# Fitting a nanobody to the strands of a peptidase domain

A protein surface built from β-strands poses a double chemical problem. Its exposed backbone groups need hydrogen-bond partners once water is pushed aside, while its side chains mix oily patches with charges. A binder has to accommodate both at once.

Our target is a Peptidase S11 D-Ala-D-Ala carboxypeptidase A C-terminal domain-containing protein from Alphaproteobacteria, possibly just one domain of it. All structures and effects on binding are a prediction model's presumably reasonable guesses, not measurements.

Target sequence: MSSEKARRDEAERLMKWGFDAWEGRELVPAGASLGRIDVGKGSAPAVATETGIAVRMTVPKGYAGGYRAVMRSRSPLAAPVTYGTPVADLVITPDGLPPQTTPLIAATDVAEGSWWARGRTGFYRLTGL

Starting nanobody (VHH): QVQLVESGGGLVQAGGSLRLSCAASGFSFGDAQFHWYRQAPGKEREWVAAIDLLTGTTHYADSVKGRFTISRDNAKNTVYLQMNSLKPEDTAVYYCNVFRFISETEFLIYWGQGTQVTVSS

The predicted pose of the binder on its target:
Amino acid sequence: MSSEKARRDEAERLMKWGFDAWEGRELVPAGASLGRIDVGKGSAPAVATETGIAVRMTVPKGYAGGYRAVMRSRSPLAAPVTYGTPVADLVITPDGLPPQTTPLIAATDVAEGSWWARGRTGFYRLTGL
Amino acid sequence: QVQLVESGGGLVQAGGSLRLSCAASGFSFGDAQFHWYRQAPGKEREWVAAIDLLTGTTHYADSVKGRFTISRDNAKNTVYLQMNSLKPEDTAVYYCNVFRFISETEFLIYWGQGTQVTVSS
Repeated sequence: MSSEKARRDEAERLMKWGFDAWEGRELVPAGASLGRIDVGKGSAPAVATETGIAVRMTVPKGYAGGYRAVMRSRSPLAAPVTYGTPVADLVITPDGLPPQTTPLIAATDVAEGSWWARGRTGFYRLTGL
Repeated sequence: QVQLVESGGGLVQAGGSLRLSCAASGFSFGDAQFHWYRQAPGKEREWVAAIDLLTGTTHYADSVKGRFTISRDNAKNTVYLQMNSLKPEDTAVYYCNVFRFISETEFLIYWGQGTQVTVSS
């Protein structure tokens, strides 16, 4: 009887955990464009960022609070910047819960720019070089 | 205070159409990204479509491409989801979500309360 009770108690615990605990939520889809980061001495003044994979967060079931998202990077980035490399962290904090950090990747290449172009105008204005 | 209110859900036969609305208040349209998500009973919430209000760029999940269209009306502070060729598999609570960009490095995420869509065979 004690082993049968122990199995029943464990089954109840697992069901209660799954019922009362946590759910996953996709907060940001894969490939989402979230912003740009300044690039120093590059062929463009900034690089677009995107999520490499969907950003999912585990929150209590029924969570109804907000989320604060902060992008952290070394800005400006040094050229060159290579497509698909991590260039920033996205830190998402649900109200009253621990934050989760997800990398953001460069959505394009940014080559090292011409020294003429950097000395005469802002880097971003040199489109079509 | 930001609020998102979804509307336009209901019961519709397979092959039919619905247009969902997400009315936003508490911020001006501008630098924001709106999303539609849906959640069927017992399933995780899944992304459906997005629109970037600054650029006008739209994106769709593969399961809805060609059938659903996201759009906006800036004068009404409202984002829409036109859903055509509806299938029973589209039955879910549909949620509006917005990324409101505060700065180059910070944004807030808000959710609406949802609107039920039921597609009968």

Numbering is sequential along each chain and follows no antibody scheme. At the start, the binder's CDR3 loop lies along a target strand, with Thr105, Phe107 and Ile109 making backbone hydrogen bonds to target Met71, Ala69 and Tyr67. Each step mutates the best design so far and is compared with it.

## 1. What do F99G and T105M do in CDR3?

Result: Predicted affinity decreases sharply.

Binder Phe99 normally covers target Val28 and Leu34, while binder Thr105 rests on target Met71. The mutant cannot be placed reliably, so its contacts are unknown. Losing an aromatic ring to flexible glycine is a plausible cost, but either mutation could be responsible.

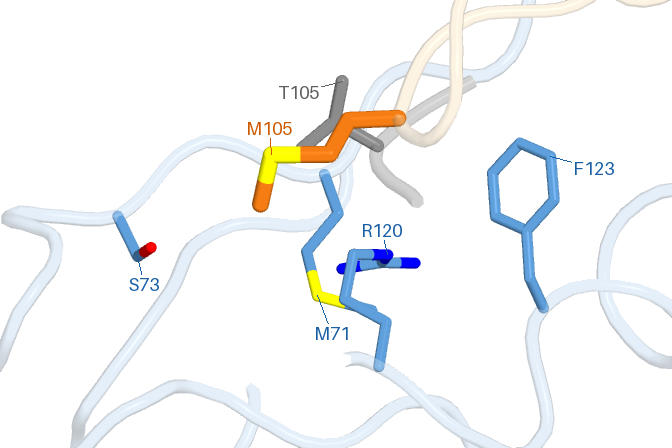
T105M near target Met71, Ser73, Arg120 and Phe123, with the old side chain gray, the new one orange and target residues blue. These views use one predicted model apiece and draw its polar contacts as dashes; the discussion ignores those that don't recur across predictions.

## 2. How does the polar swap L108N fare?

Result: Predicted affinity is essentially unchanged, and the starting design stays.

In CDR3, Leu108 lies against target Arg68, whereas asparagine only grazes that residue and its neighbour Tyr67. Binder Phe99 gains contact with target Leu27, which may compensate.

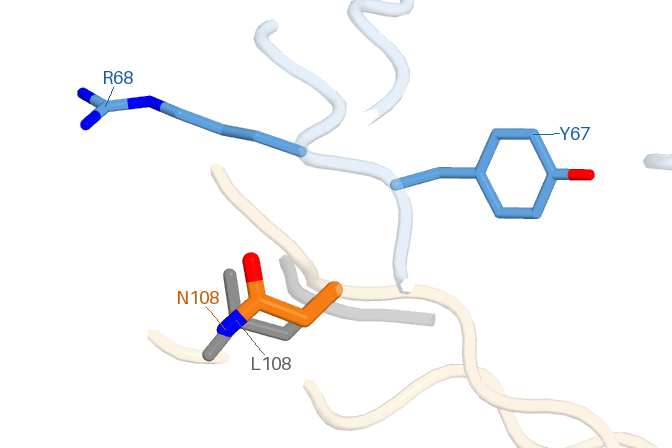
L108N beside target Tyr67 and Arg68.

## 3. What happens with F107Y and L108F?

Result: The modelled interface improves, and both mutations are carried forward.

Binder Tyr107 keeps its hold on target Ala69 and Leu90, leaves Leu34, and adds a hydrogen bond to the Gly35 backbone. Binder Phe108 takes over leucine's contact with target Arg68. The nanobody shifts, and its Glu104 bonds to the target's Arg36 backbone. The new hydrogen bonds may explain the gain, though neither mutation is tested alone here.

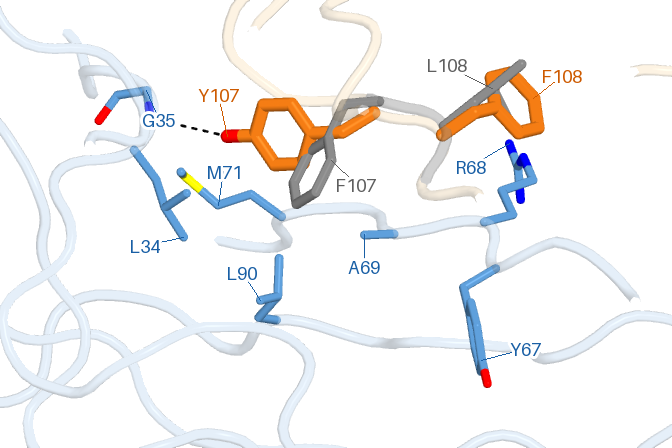
F107Y and L108F with target Leu34, Gly35, Arg68, Ala69 and Leu90.

## 4. Where do Q33Y and F108M lead?

Result: This pair is predicted to bind far more weakly.

In CDR1, Gln33 touches target Leu126, but tyrosine finds no lasting partner. Binder Met108 lies against target Tyr67 as well as Arg68. The nanobody moves, losing its bonds to target Gly35 and Arg36 and the contact between its Tyr107 and target Leu90. These indirect losses probably matter.

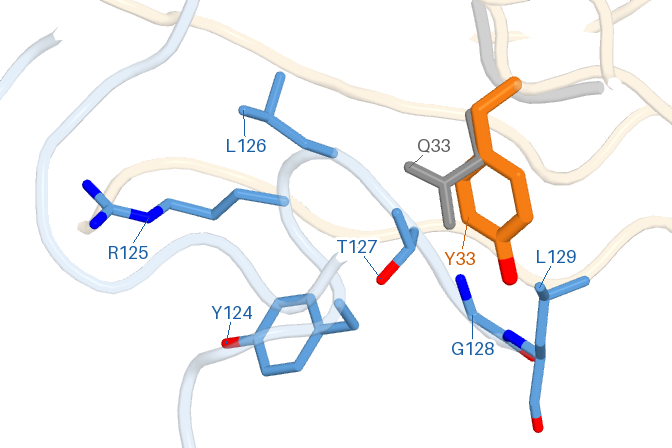
Q33Y near the target stretch from Tyr124 to Leu129.

## 5. What does removing a charge with E104Q do?

Result: The modelled interface is about as good as before, so glutamate stays.

Glutamine at this CDR3 position keeps the bond to the target's Arg36 backbone but gives up a salt bridge to target Arg120. That charge pairing apparently contributes little.

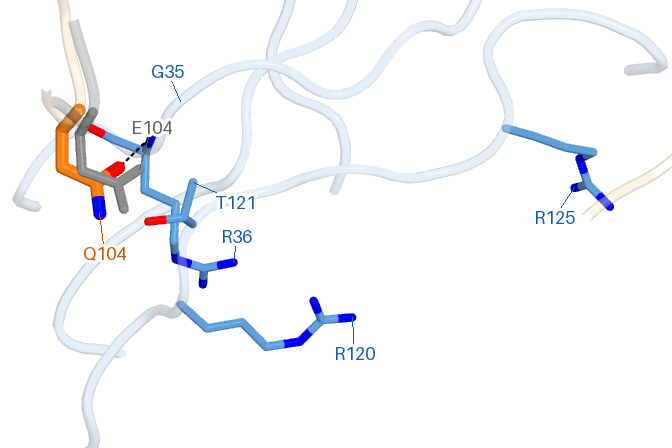
E104Q with target Gly35, Arg36 and Arg120.

## 6. What if Y107A removes the ring?

Result: Predicted affinity holds roughly level, and tyrosine is retained.

Alanine keeps the backbone pairing with target Ala69, but the bonds to target Gly35 and Arg36 disappear. The binder repositions, bringing its Ala107 against target Phe123 and its CDR2 residues Asp52 and His59 against target Leu126. An unchanged outcome can thus hide a different interface, where new contacts presumably replace old ones.

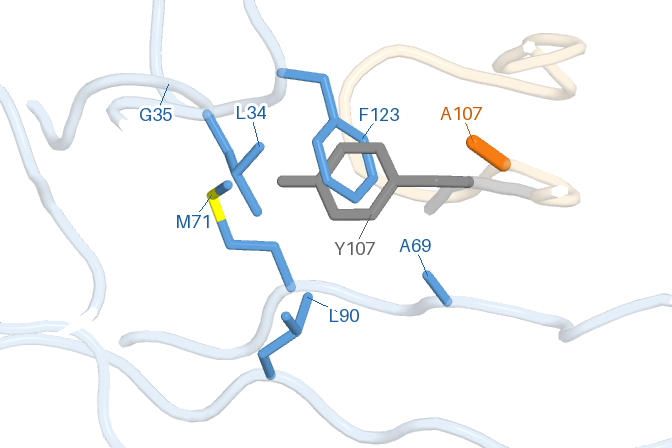
Y107A with target Gly35, Ala69, Leu90 and Phe123.

## 7. How do H59S and F99W change things?

Result: Predicted affinity increases greatly, making this the best design so far.

In CDR3, Phe99 touches target Val28 and Leu126. Tryptophan instead spreads across target Leu27, Val28, Leu34 and Leu90 and hydrogen-bonds to the Leu27 backbone. A broad ring with an NH donor suits an oily patch bordered by backbone. In CDR2, His59 only brushes target Thr127, and serine has no stable contact. The contacts point to tryptophan, although this step cannot separate the two mutations.

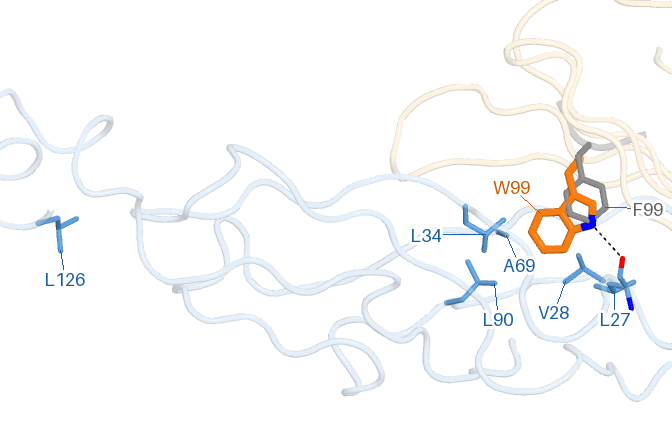
F99W among target Leu27, Val28, Leu34 and Leu90.

## 8. What comes of F101M and E104D?

Result: The modelled interface deteriorates.

Both sit in CDR3. Methionine loses phenylalanine's contact with target Leu34. Aspartate, one carbon shorter than glutamate, no longer bonds to the target's Arg36 backbone, suggesting that reach matters. Binder Tyr107 also loses its packing against target Ala69 and Leu90.

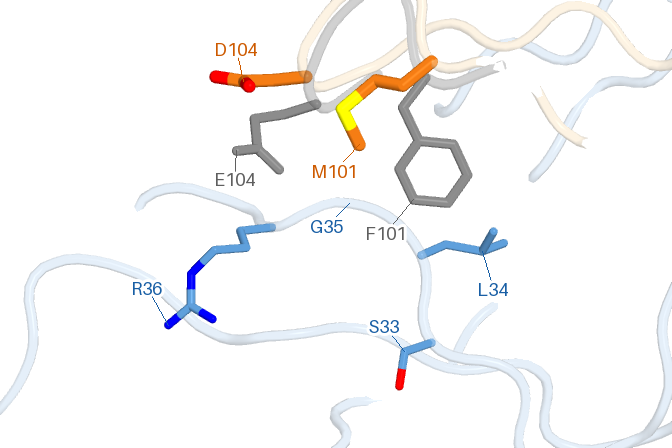
E104D and F101M along target Ser33, Leu34, Gly35 and Arg36.

## 9. How do Y107M and F108W fare together?

Result: No real change in affinity is expected, and neither is kept.

Binder Met107 keeps the backbone pairing with target Ala69 but trades tyrosine's other contacts for target Phe123. Binder Trp108 spans target Gly66, Tyr67 and Arg68. As in step 6, the nanobody shifts and picks up target Leu126, perhaps offsetting the lost bonds to target Gly35 and Arg36.

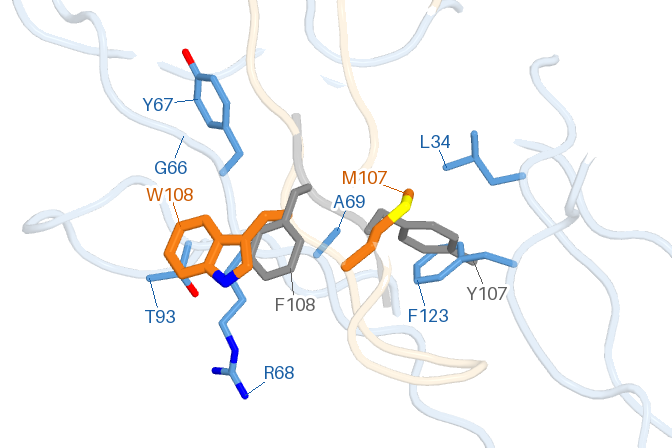
Y107M and F108W with target Gly66, Tyr67, Arg68, Ala69 and Phe123.

## 10. What is the effect of E104R and I109F?

Result: These CDR3 mutations are expected to reduce affinity.

Binder Arg104 exchanges the bond to target Arg36 for a salt bridge with target Asp38. Binder Phe109 keeps its grip on target Tyr67 and adds Leu27, Val28 and Ala69. The contacts look richer, so they do not readily explain the decline.

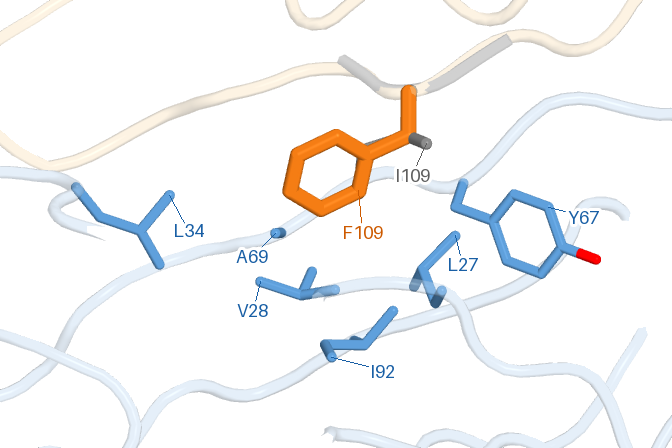
I109F with target Leu27, Val28, Tyr67 and Ala69.

## 11. What if W99Y and Y107F change both rings?

Result: The modelled interface deteriorates severely.

Binder Tyr99 still bonds to the target's Leu27 backbone but lacks tryptophan's hydrophobic packing. Binder Phe107 cannot bond to target Gly35, and the link to target Arg36 goes as the nanobody moves. Both mutations may contribute.

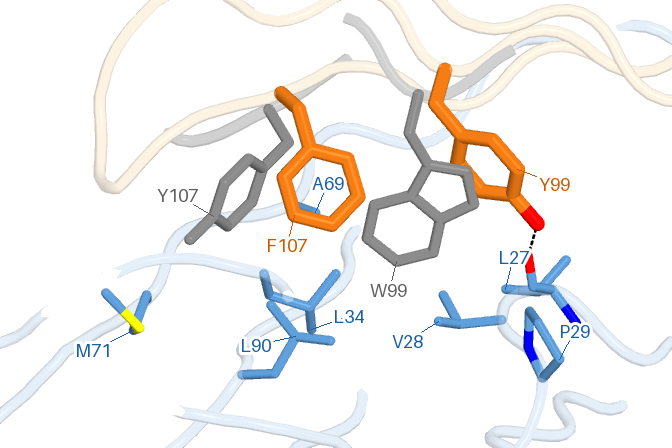
Y107F and W99Y with target Leu27, Val28, Leu34, Ala69 and Leu90.

## 12. What does Y107F do alone?

Result: The mutant is predicted to bind more weakly.

Phenylalanine still sits on target Ala69 and Leu90, but loses the Gly35 bond and Met71 contact. Binder Glu104 also lets go of target Arg36. This isolates the hydroxyl as useful on this ring, and suggests that W99Y adds to the larger loss in step 11.

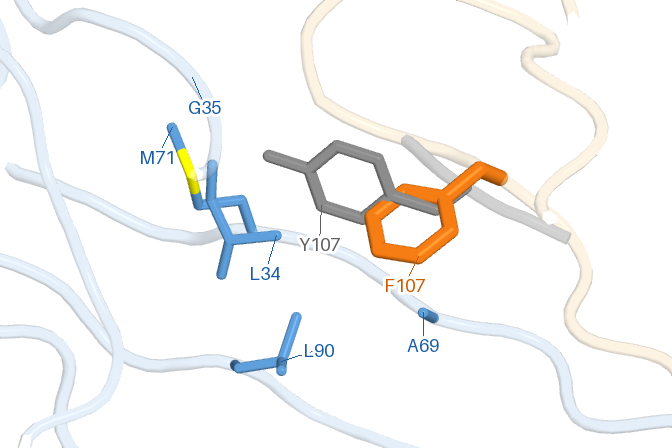
Y107F with target Gly35, Ala69, Met71 and Leu90.

## 13. What happens with Q33L and F101Q?

Result: Predicted affinity decreases steeply.

By now, binder Gln33 hydrogen-bonds to the backbone of target Ser33, which leucine's side chain cannot do. Binder Gln101 loses phenylalanine's contact with target Leu34. Each position seems to get chemistry unsuited to its partner. The bond to target Arg36 and some of binder Tyr107's packing vanish too.

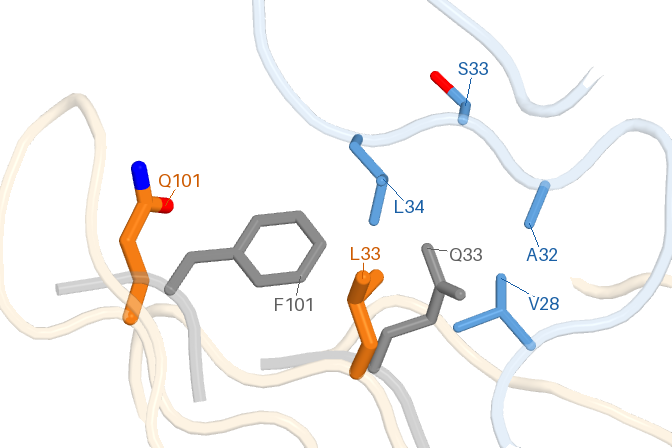
Q33L and F101Q near target Val28, Ala32, Ser33 and Leu34.

## 14. Where do E104V and F108W lead?

Result: A reduction in affinity is expected.

Valine's side chain cannot hydrogen-bond to target Arg36 and only skims Gly35 and Met71. Binder Trp108 meets target Arg68 as phenylalanine does, while binder Ile109 loses its packing on target Tyr67. The missing hydrogen bond is a likely contributor, but is not isolated.

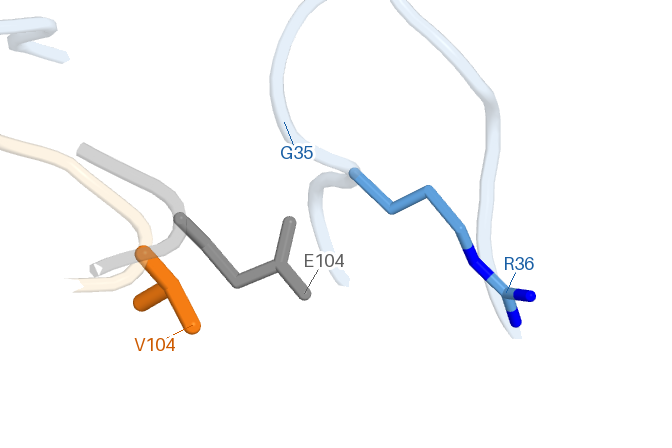
E104V beside target Gly35 and Arg36.

## 15. What does W99F do by itself?

Result: Predicted affinity decreases.

Phenylalanine covers target Val28 and Leu34 but misses Leu27 and Leu90, and the binder shifts. Its ring also has no donor for the target's Leu27 backbone. With binder Ser59 unchanged, this supports crediting tryptophan with at least part of step 7's gain.

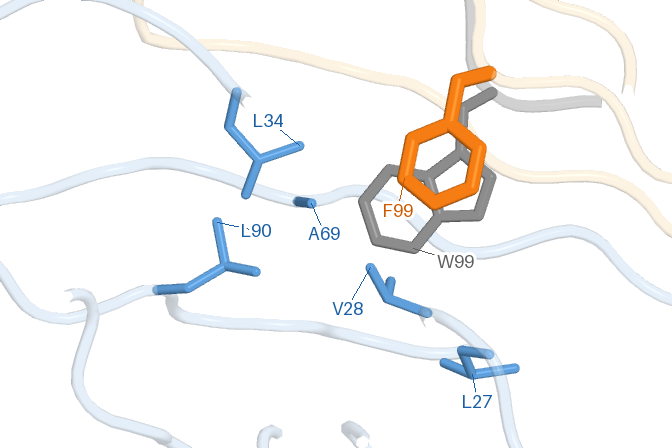
W99F among target Leu27, Val28, Leu34 and Leu90.

## 16. How do the hydrophobic swaps T105L and E106I fare?

Result: The design is predicted to bind much more weakly.

Before the change, CDR3's Thr105 pairs with target Met71, and its Glu106 forms a salt bridge with target Arg68. Afterwards, no dependable arrangement of the complex emerges. Isoleucine cannot make that salt bridge, but the cause remains open.

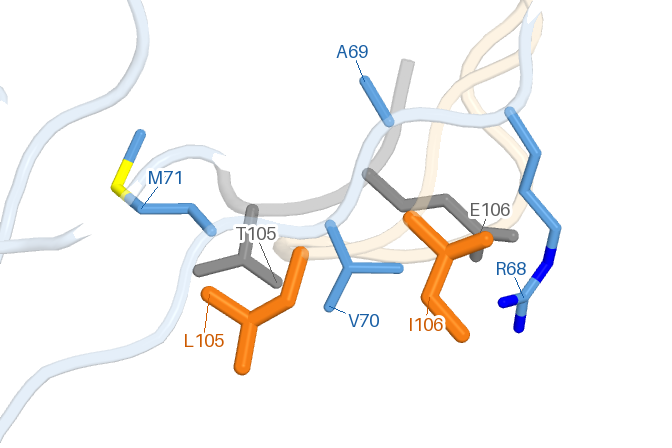
T105L and E106I along target Arg68, Ala69, Val70 and Met71.

## 17. What does H35Y do in CDR1?

Result: The mutation is expected to enhance affinity, and it is carried forward.

Binder His35 scarcely reaches target Val28 and Pro29, whereas tyrosine settles against both. The larger ring probably fills a gap beside these nonpolar side chains.

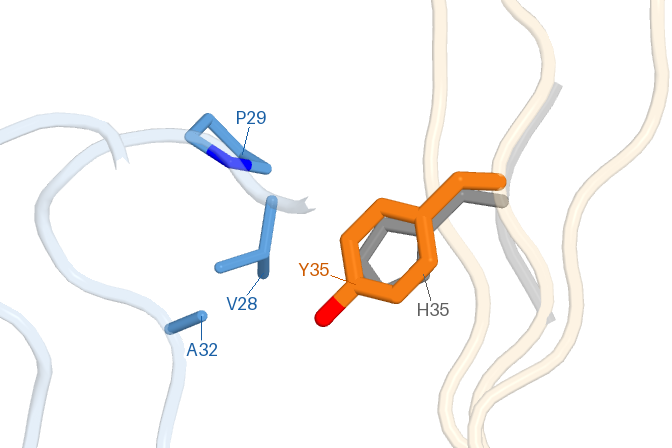
H35Y with target Val28, Pro29 and Ala32.

## 18. What if Y107R introduces a charge?

Result: The modelled interface deteriorates, so tyrosine stays.

Arginine keeps the pairing with target Ala69 and bonds to the backbone of target Leu34 instead of Gly35. However, the ring's packing on target Ala69, Met71 and Leu90 is gone, as is binder Glu104's bond to target Arg36. The replacement hydrogen bond seems insufficient compensation.

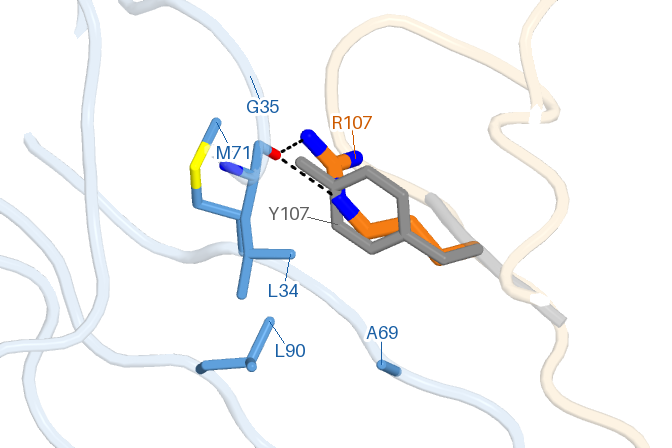
Y107R with target Leu34, Gly35, Ala69, Met71 and Leu90.

## The final design

The best design overall comes from step 17 and carries H35Y, H59S, F99W, F107Y and L108F. It is predicted to bind far more tightly than the start, and its interface is modelled with confidence.

Final sequence: QVQLVESGGGLVQAGGSLRLSCAASGFSFGDAQFYWYRQAPGKEREWVAAIDLLTGTTSYADSVKGRFTISRDNAKNTVYLQMNSLKPEDTAVYYCNVWRFISETEYFIYWGQGTQVTVSS

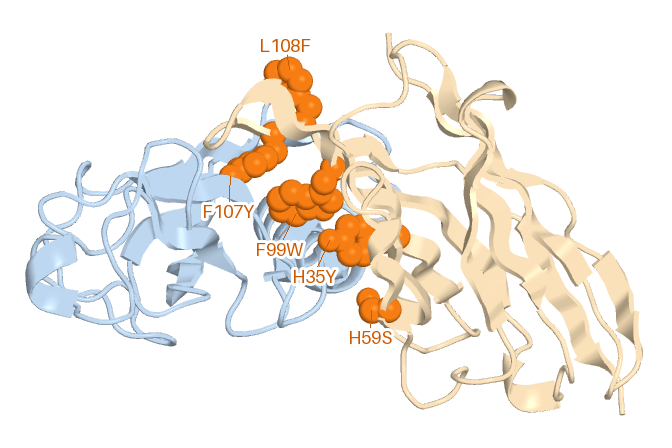
The final complex, with the target pale blue, the binder pale orange and side chains that differ from the start as orange spheres.

## What this target wants from a binder

The predictions favor a CDR3 whose positions 105, 107 and 109 pair with the backbone of target Met71, Ala69 and Tyr67, backed by aromatic side chains that both pack and hydrogen-bond. Binder Trp99 is the clearest case, covering target Leu27, Val28, Leu34 and Leu90. Binder Tyr107 reaches the target's Gly35 backbone and outperforms phenylalanine and arginine, although designs with alanine or methionine there hold level in shifted arrangements. Binder Tyr35 extends the packing over target Val28 and Pro29.

Around this core, binder position 104 appears to prefer glutamate or glutamine, either of which reaches the target's Arg36 backbone, while position 108 looks fairly tolerant. Evidence from paired mutations alone also favors keeping binder Gln33, Phe101, Thr105, Glu106 and Ile109.

The predictions argue against shrinking binder position 99, removing just the hydroxyl from Tyr107, or making positions 105 and 106 hydrophobic together. They also caution against judging by contacts alone, since a design can touch more of the target and still have lower predicted affinity.